# Designing a nanobody against nicotine blue oxidoreductase

The target is a protein annotated as nicotine blue oxidoreductase, from Firmicutes bacterium HGW-Firmicutes-9, and the sequence shown may be just one domain of it. The binding site spans several helices, an exposed strand and nearby loops.

Target sequence: MKIGCVLLAAGAGKRFGGGKLLYTIEGEPMIARALHLFSALSFAARLCVTRAEAGEIQRRAFECGFPVAINPDPERGVGTSVAIATEAILAKEPSLDGILYAVADQPFLSVGSVKRLLEAFEAHPNDIVSLCAGARRGNPAIFPAQFYPELCALKEDTGGGAIIRRHPDRLRLVEVIDERELDDIDTKE

Starting nanobody: QVQLQESGGGLVQAGSSLRLACAATGSIDIISKMGWYRQAPGKQRGMVAIIFSAGFTSYADSVKGRFTISRDNAKNTVYLQMNSLKPEDTATYYCHANILGESGFVIDLGDYWGQGTQVTVSS

Structure prediction before any mutation:
Amino acid sequence: MKIGCVLLAAGAGKRFGGGKLLYTIEGEPMIARALHLFSALSFAARLCVTRAEAGEIQRRAFECGFPVAINPDPERGVGTSVAIATEAILAKEPSLDGILYAVADQPFLSVGSVKRLLEAFEAHPNDIVSLCAGARRGNPAIFPAQFYPELCALKEDTGGGAIIRRHPDRLRLVEVIDERELDDIDTKE
Amino acid sequence: QVQLQESGGGLVQAGSSLRLACAATGSIDIISKMGWYRQAPGKQRGMVAIIFSAGFTSYADSVKGRFTISRDNAKNTVYLQMNSLKPEDTATYYCHANILGESGFVIDLGDYWGQGTQVTVSS
């Protein structure tokens, strides 16, 4: 089974005052924590999507084996980053059975929970699988190939959650090991 | 450095068929998607049919079941088979492609457009 990994790293972090993914959490930049986590797992293809001016993120992605796709206008919303990344990773590896979408601002995400997610997708390869903590659904999520047209059509601020809401019978939730793993970082506090 | 050349447009009667072709030439790396958009006078350009490098397709609702997009990878050419044409299909049809460009480890999806070909369907 061939699974691709898309790391979404195009957010500006405006509430953070810019440079959010380069701020350190427990001695390590958030982007580095995400890159190290996903480079420790086996994927048929990897891609990081970010903005043109984020040179340090681009360099770190390359060093961890992530080619970089540029979103030229990420202010249009996360849907544009997902669409660009999906098109680019499929141009490089058109035979992917599914694509994992991760965000780079969840510094407490564990390899163990991502392994559970991957195992669930391999057992149920026609389902959208997503991490959860109780009723709280979160990232990453894996989308099977039948959803690629919808992923490529995402626009503005409508991310993969919109697809999940349109297909509730296709959602399979996977409990995280620790509920803090779904926490994102929005401010320097 | 990349050029898209459309062919196959024309004037036909309602109910007729046409086949459009678009050939991509020049310095072509990987075409990530290719397809057709159309613009009628006074309207915005809209998607008609797209084929992605992974092989899946997308169609506007107004053409589903009547139009079929296909691709010849060896020739970097996309075709639009247009059956059961209606006067509402009258428009300029533009070929579009996204083509991967790589600069070191950075990937762009370059946007390329043809000059357009006229399709006129008389009632």

All structures and binding effects described here are computed, not measured. Numbering is sequential along each chain and follows no antibody scheme. Substitutions are always in the nanobody, and each design is built on and compared with the current lead, initially the starting sequence.

## S32A and S53A

In CDR1, S32 hydrogen-bonds to target E87, while S53 in CDR2 only grazes target L90 and A91. What happens when both become alanine?

Prediction: The design ranks far higher and becomes the current lead. A32 gives up the hydrogen bond, and A53 settles against target A91. A methyl group may suit this nonpolar patch better than a hydroxyl, though neither substitution is tested alone.

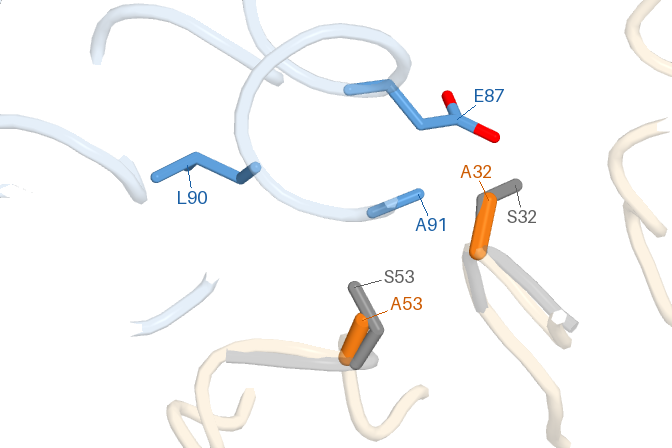
S32A and S53A beside target E87, L90 and A91, with old side chains gray, new ones orange and target residues blue. The close-ups each come from a single predicted structure, whose polar contacts are dashed; a bond that most other predictions lack is treated as absent in the text.

## A32I and N98Y

A32 lightly brushes target E87 and A91, and N98 in CDR3 hydrogen-bonds to that glutamate. How do larger side chains fare?

Prediction: The design ranks far lower, and no reliable pose emerges. Crowding around target E87 is plausible, but there are no contacts to confirm it.

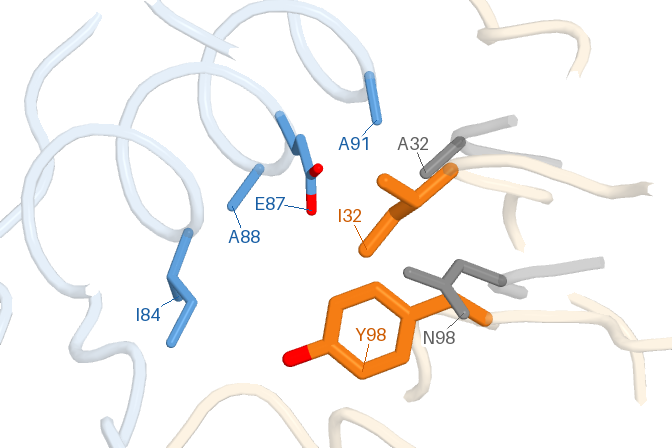
A32I and N98Y with target I84, E87, A88 and A91.

## A32S and F105Q

A32 has little contact, whereas F105 in CDR3 rests on target Q58, F62 and V68 and pairs with the V68 backbone. What do serine and glutamine bring?

Prediction: Binding is predicted to be much weaker. S32 regains its hydrogen bond to target E87. Q105 keeps the backbone pairing but packs only on target F62. Either that reduced packing or the returning hydroxyl could be responsible.

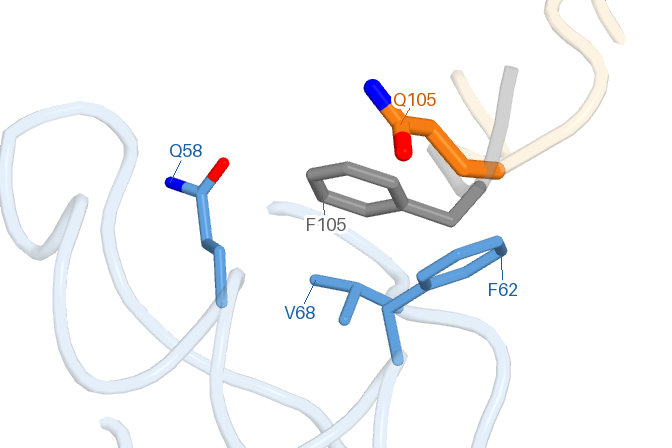
F105Q with target Q58, F62 and V68.

## A53F and F105P

A53 lies against target A91, and F105 holds the strand at target V68. What follows from phenylalanine and proline here?

Prediction: This pair ranks far lower and has no dependable pose. Proline lacks the amide hydrogen used in strand pairing, and phenylalanine may not fit at 53, but both explanations are conjecture.

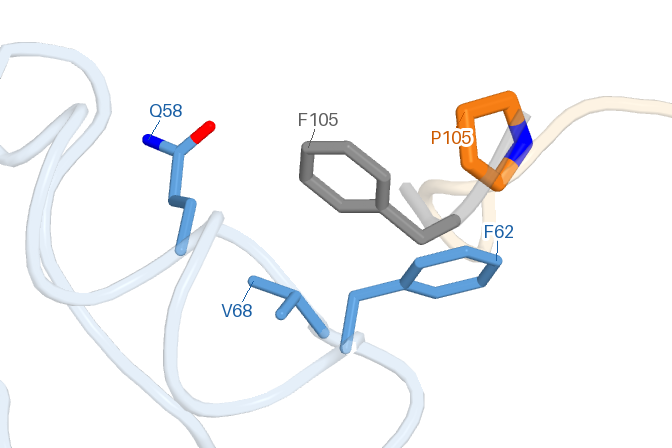
F105P near target Q58, F62 and V68.

## F56S and F105W

F56 in CDR2 packs among target L90, Y148, P149 and C152, while F105 covers target Q58, F62 and V68. What if the first ring goes and the second grows?

Prediction: The ranking falls steeply, and the binding pose is uncertain. Serine probably cannot fill the hydrophobic space at 56, and tryptophan may be too large at 105.

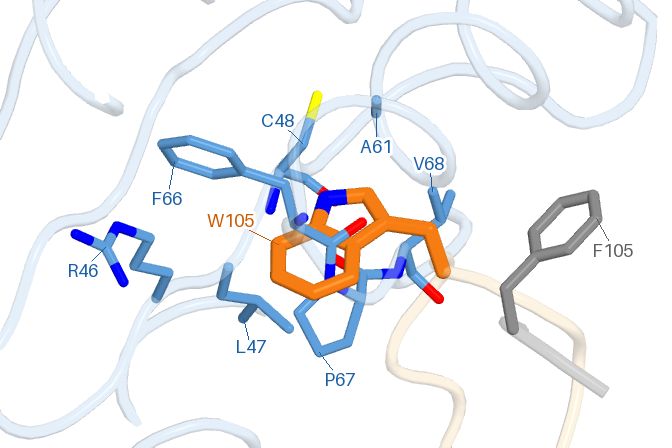
F105W, laid onto the earlier design's pose, near target A61, F66, P67 and V68.

## A54I and F105M

A54 in CDR2 touches target L90 and P94, and F105 again starts against target Q58, F62 and V68. How do isoleucine and methionine compare?

Prediction: The design is expected to bind much more weakly. I54 also reaches target Y148, but F56 loses target L90 and N98 loses its hydrogen bond. M105 shifts to target R59 and F62. The added bulk at 54 may disturb the fit of other residues.

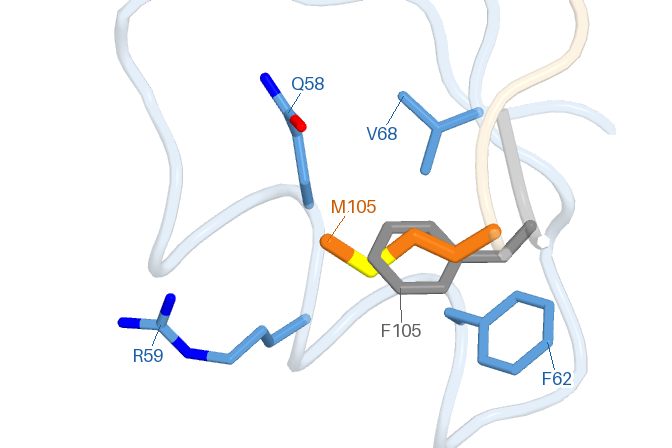
F105M with target Q58, R59, F62 and V68.

## F52Y and V106I

F52 in CDR2 contacts target C152, and V106 in CDR3 contacts target I70. What does slightly enlarging each do?

Prediction: The design ranks higher, so both substitutions carry forward. Y52 adds packing on target E87, and I106 spreads across target Q58, V68 and I70. Each seems to fill spare room while preserving its original contact.

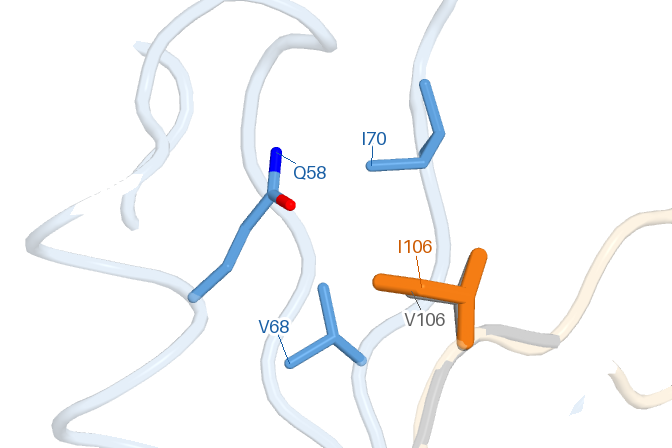
V106I with target Q58, V68 and I70.

## F105N and D108T

F105 packs on target Q58, F62 and V68, while D108 in CDR3 has no steady partner. What about small, neutral polar residues at both?

Prediction: Tighter binding is predicted, and this becomes the current lead. N105 keeps the strand pairing, packs on target F62 and P67, and hydrogen-bonds to the backbone of target F66. T108 meets target I70. Asparagine's short amide may have just the reach for that backbone, though threonine could account for some or all of the gain.

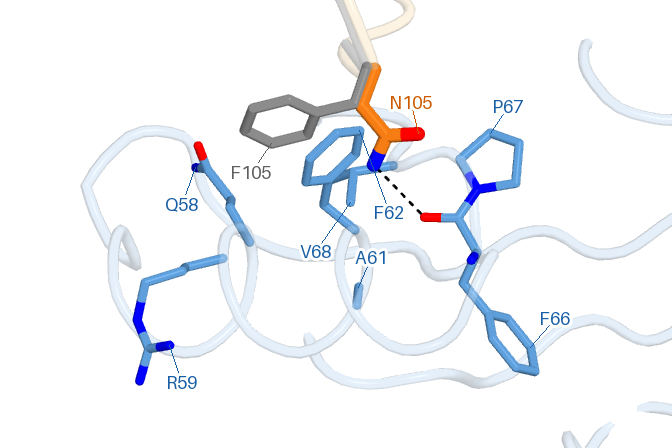
F105N among target F62, F66, P67 and V68.

## K33H and I107F

K33 in CDR1 forms a salt bridge with target E87, and I107 in CDR3 pairs with the backbone of target V68 and I70. How are two rings received?

Prediction: The design ranks lower. H33 makes a hydrogen bond in place of the salt bridge. F107 reaches target L47, P67 and K92, but N105 lets go of target F66 and P67. The new packing may come at its neighbor's expense.

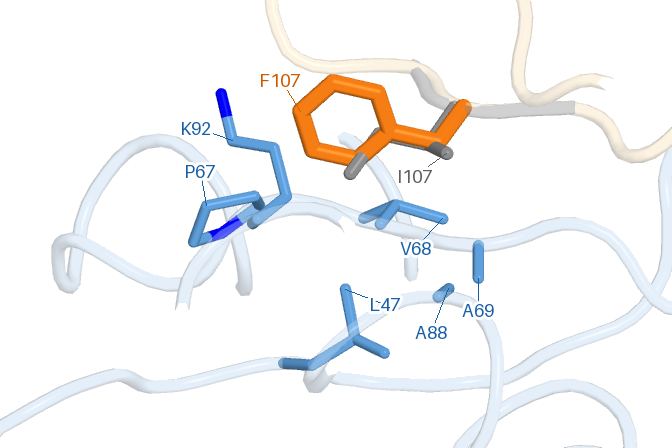
I107F with target L47, P67, V68 and K92.

## D29Y and I30A

In CDR1, D29 makes no lasting contact and I30 packs on target A91. What if the bulk moves from 30 to 29?

Prediction: Modelled binding weakens. Y29 only skims target K92, and A30 still touches target A91. CDR2 loses packing on target L90, P94 and C152, which suggests a shift in how the nanobody sits.

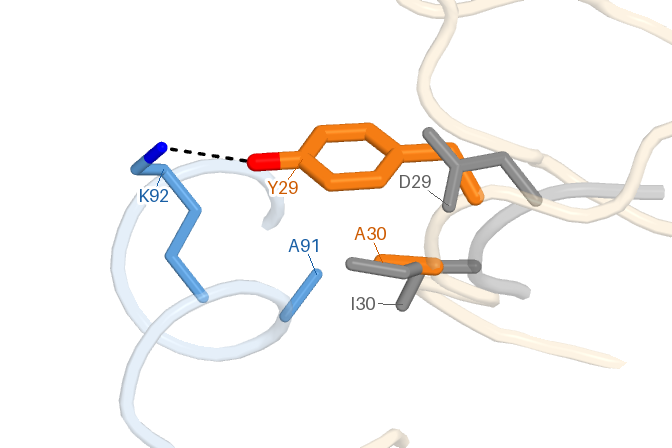
D29Y and I30A with target A91 and K92.

## E102R and N105G

E102 in CDR3 forms a salt bridge with target K92, and N105 engages target F62, F66, P67 and V68. What do a charge reversal and a glycine do?

Prediction: This design ranks below the current lead. R102 finds no steady partner, and G105 hardly touches the target. A positive charge facing lysine and a looser hold on the strand could each contribute.

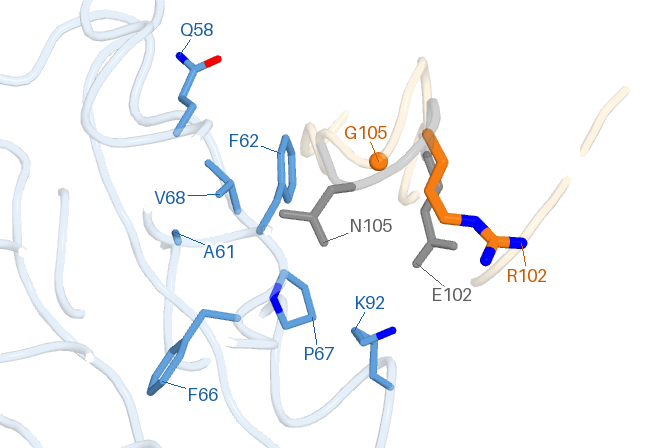
E102R and N105G with target F62, F66, V68 and K92.

## K33H and N98R

K33 supplies the salt bridge to target E87, and N98 a hydrogen bond. What if the positive charge changes places?

Prediction: The ranking is about the same, and the current lead stays. R98 now forms the salt bridge and H33 the hydrogen bond, while some nearby packing is lost. The glutamate appears to accept its positive partner from either loop.

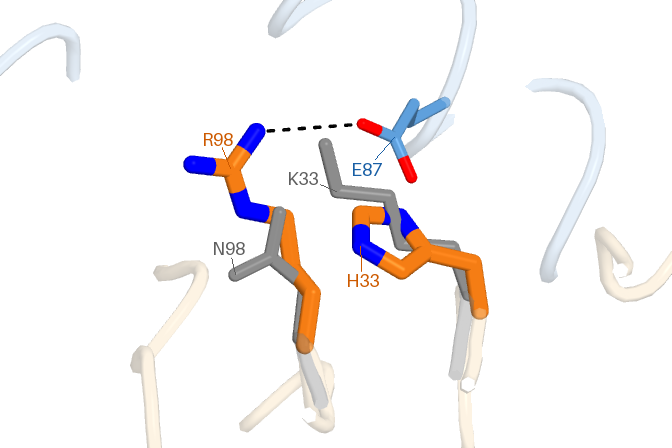
K33H and N98R around target E87.

## D29Y and S58K

D29 has no steady contact, and the nanobody's S58 in CDR2 just brushes target P149. What do longer side chains do at these edges?

Prediction: The design ranks lower. Y29 grazes target K92 and K58 grazes target A153, so the contacts offer little explanation.

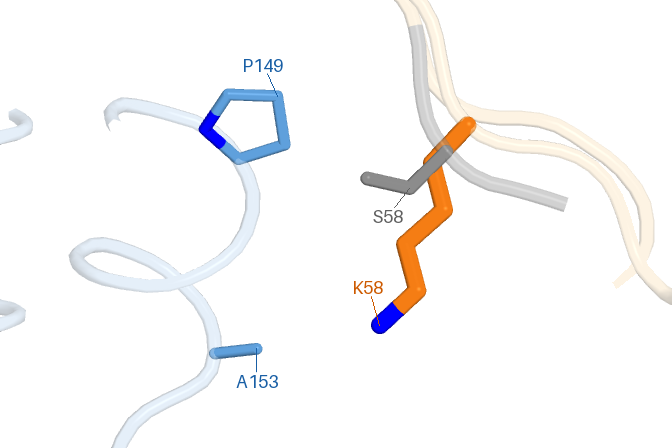
S58K near target P149 and A153.

## D29Y and I107F

D29 is without a regular partner, and I107 binds the strand at target V68 and I70. How does an aromatic residue at each fare?

Prediction: Weaker binding is expected. Y29 hydrogen-bonds to target K92, and F107 packs on target P67 and K92. However, E102 loses its salt bridge and N105 releases target F66 and P67, so the rings may be displacing useful contacts.

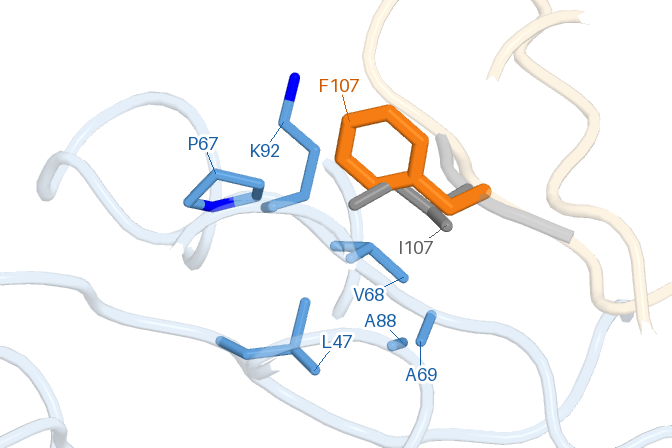
I107F beside target P67, V68 and K92.

## I30A and I107F

I30 rests on target A91, and I107 pairs with the target strand. What if one shrinks as the other grows?

Prediction: The combination ranks lower. A30 keeps target A91, and F107 adds target L47, P67 and K92 while holding the backbone pairing. These contacts do not explain the decline.

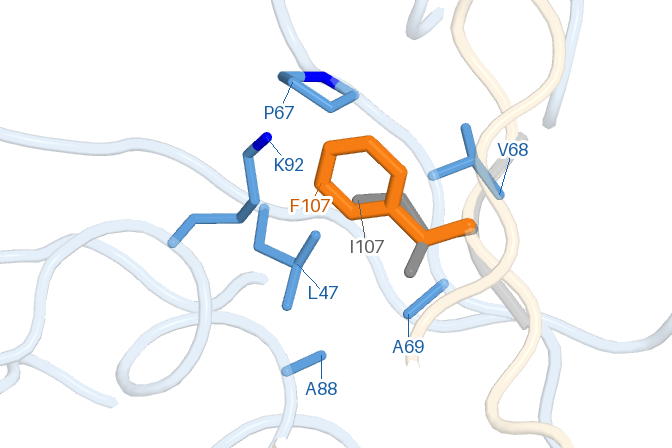
I107F among target L47, P67, V68 and K92.

## A54N and I107V

A54 packs on target L90 and P94, and I107 hydrogen-bonds to the backbone of target V68 and I70. What do asparagine and valine change?

Prediction: The design is predicted to bind more weakly. V107 loses the bond to target I70, N54 loses target L90, and F56 slides from target L90 and Y148 toward A145. A polar amide may suit this hydrophobic patch poorly, and valine may anchor the strand less well.

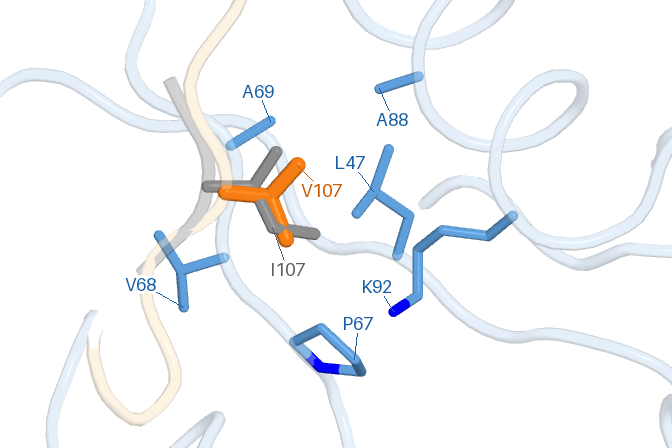
I107V with target P67, V68, A69 and K92.

## What this target wants from a binder

The best design carries S32A, F52Y, S53A, F105N, V106I and D108T. It ranks far above the starting nanobody and has a confidently predicted interface.

Final nanobody: QVQLQESGGGLVQAGSSLRLACAATGSIDIIAKMGWYRQAPGKQRGMVAIIYAAGFTSYADSVKGRFTISRDNAKNTVYLQMNSLKPEDTATYYCHANILGESGNIITLGDYWGQGTQVTVSS

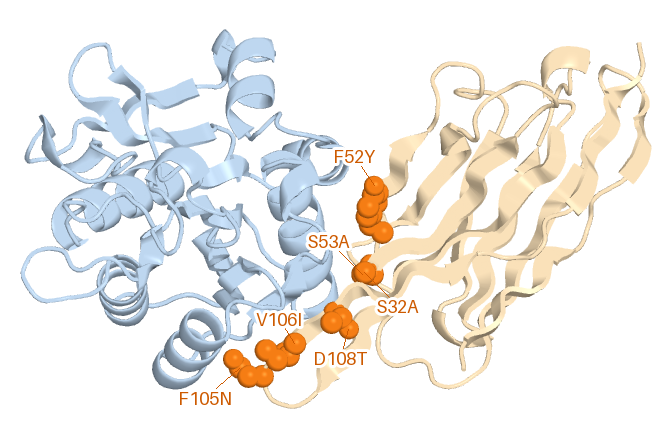
The final complex, with the target pale blue, the nanobody pale orange and side chains that differ from the start as orange spheres.

Because the substitutions come in pairs, individual preferences remain inferences. The predictions favor a CDR3 that pairs backbone to backbone with target V68 and I70, using a short amide at 105, isoleucine at 106 and 107, and threonine at 108. Against the helical surface they favor alanine at 32, 53 and 54, hydrophobic I30, L100 and L109, and aromatic Y52 and F56 near target C152. They also favor complementary charges: a positive residue at 33 or 98 for target E87, and glutamate at 102 for target K92.

The predictions discourage bulk at 32, 53 and 54, tyrosine at 29, phenylalanine at 107 and trimming I30 or F56. At 105, asparagine is the only tested replacement found in an improved design. Extra contacts alone are a poor guide, since they often arrive as established ones disappear.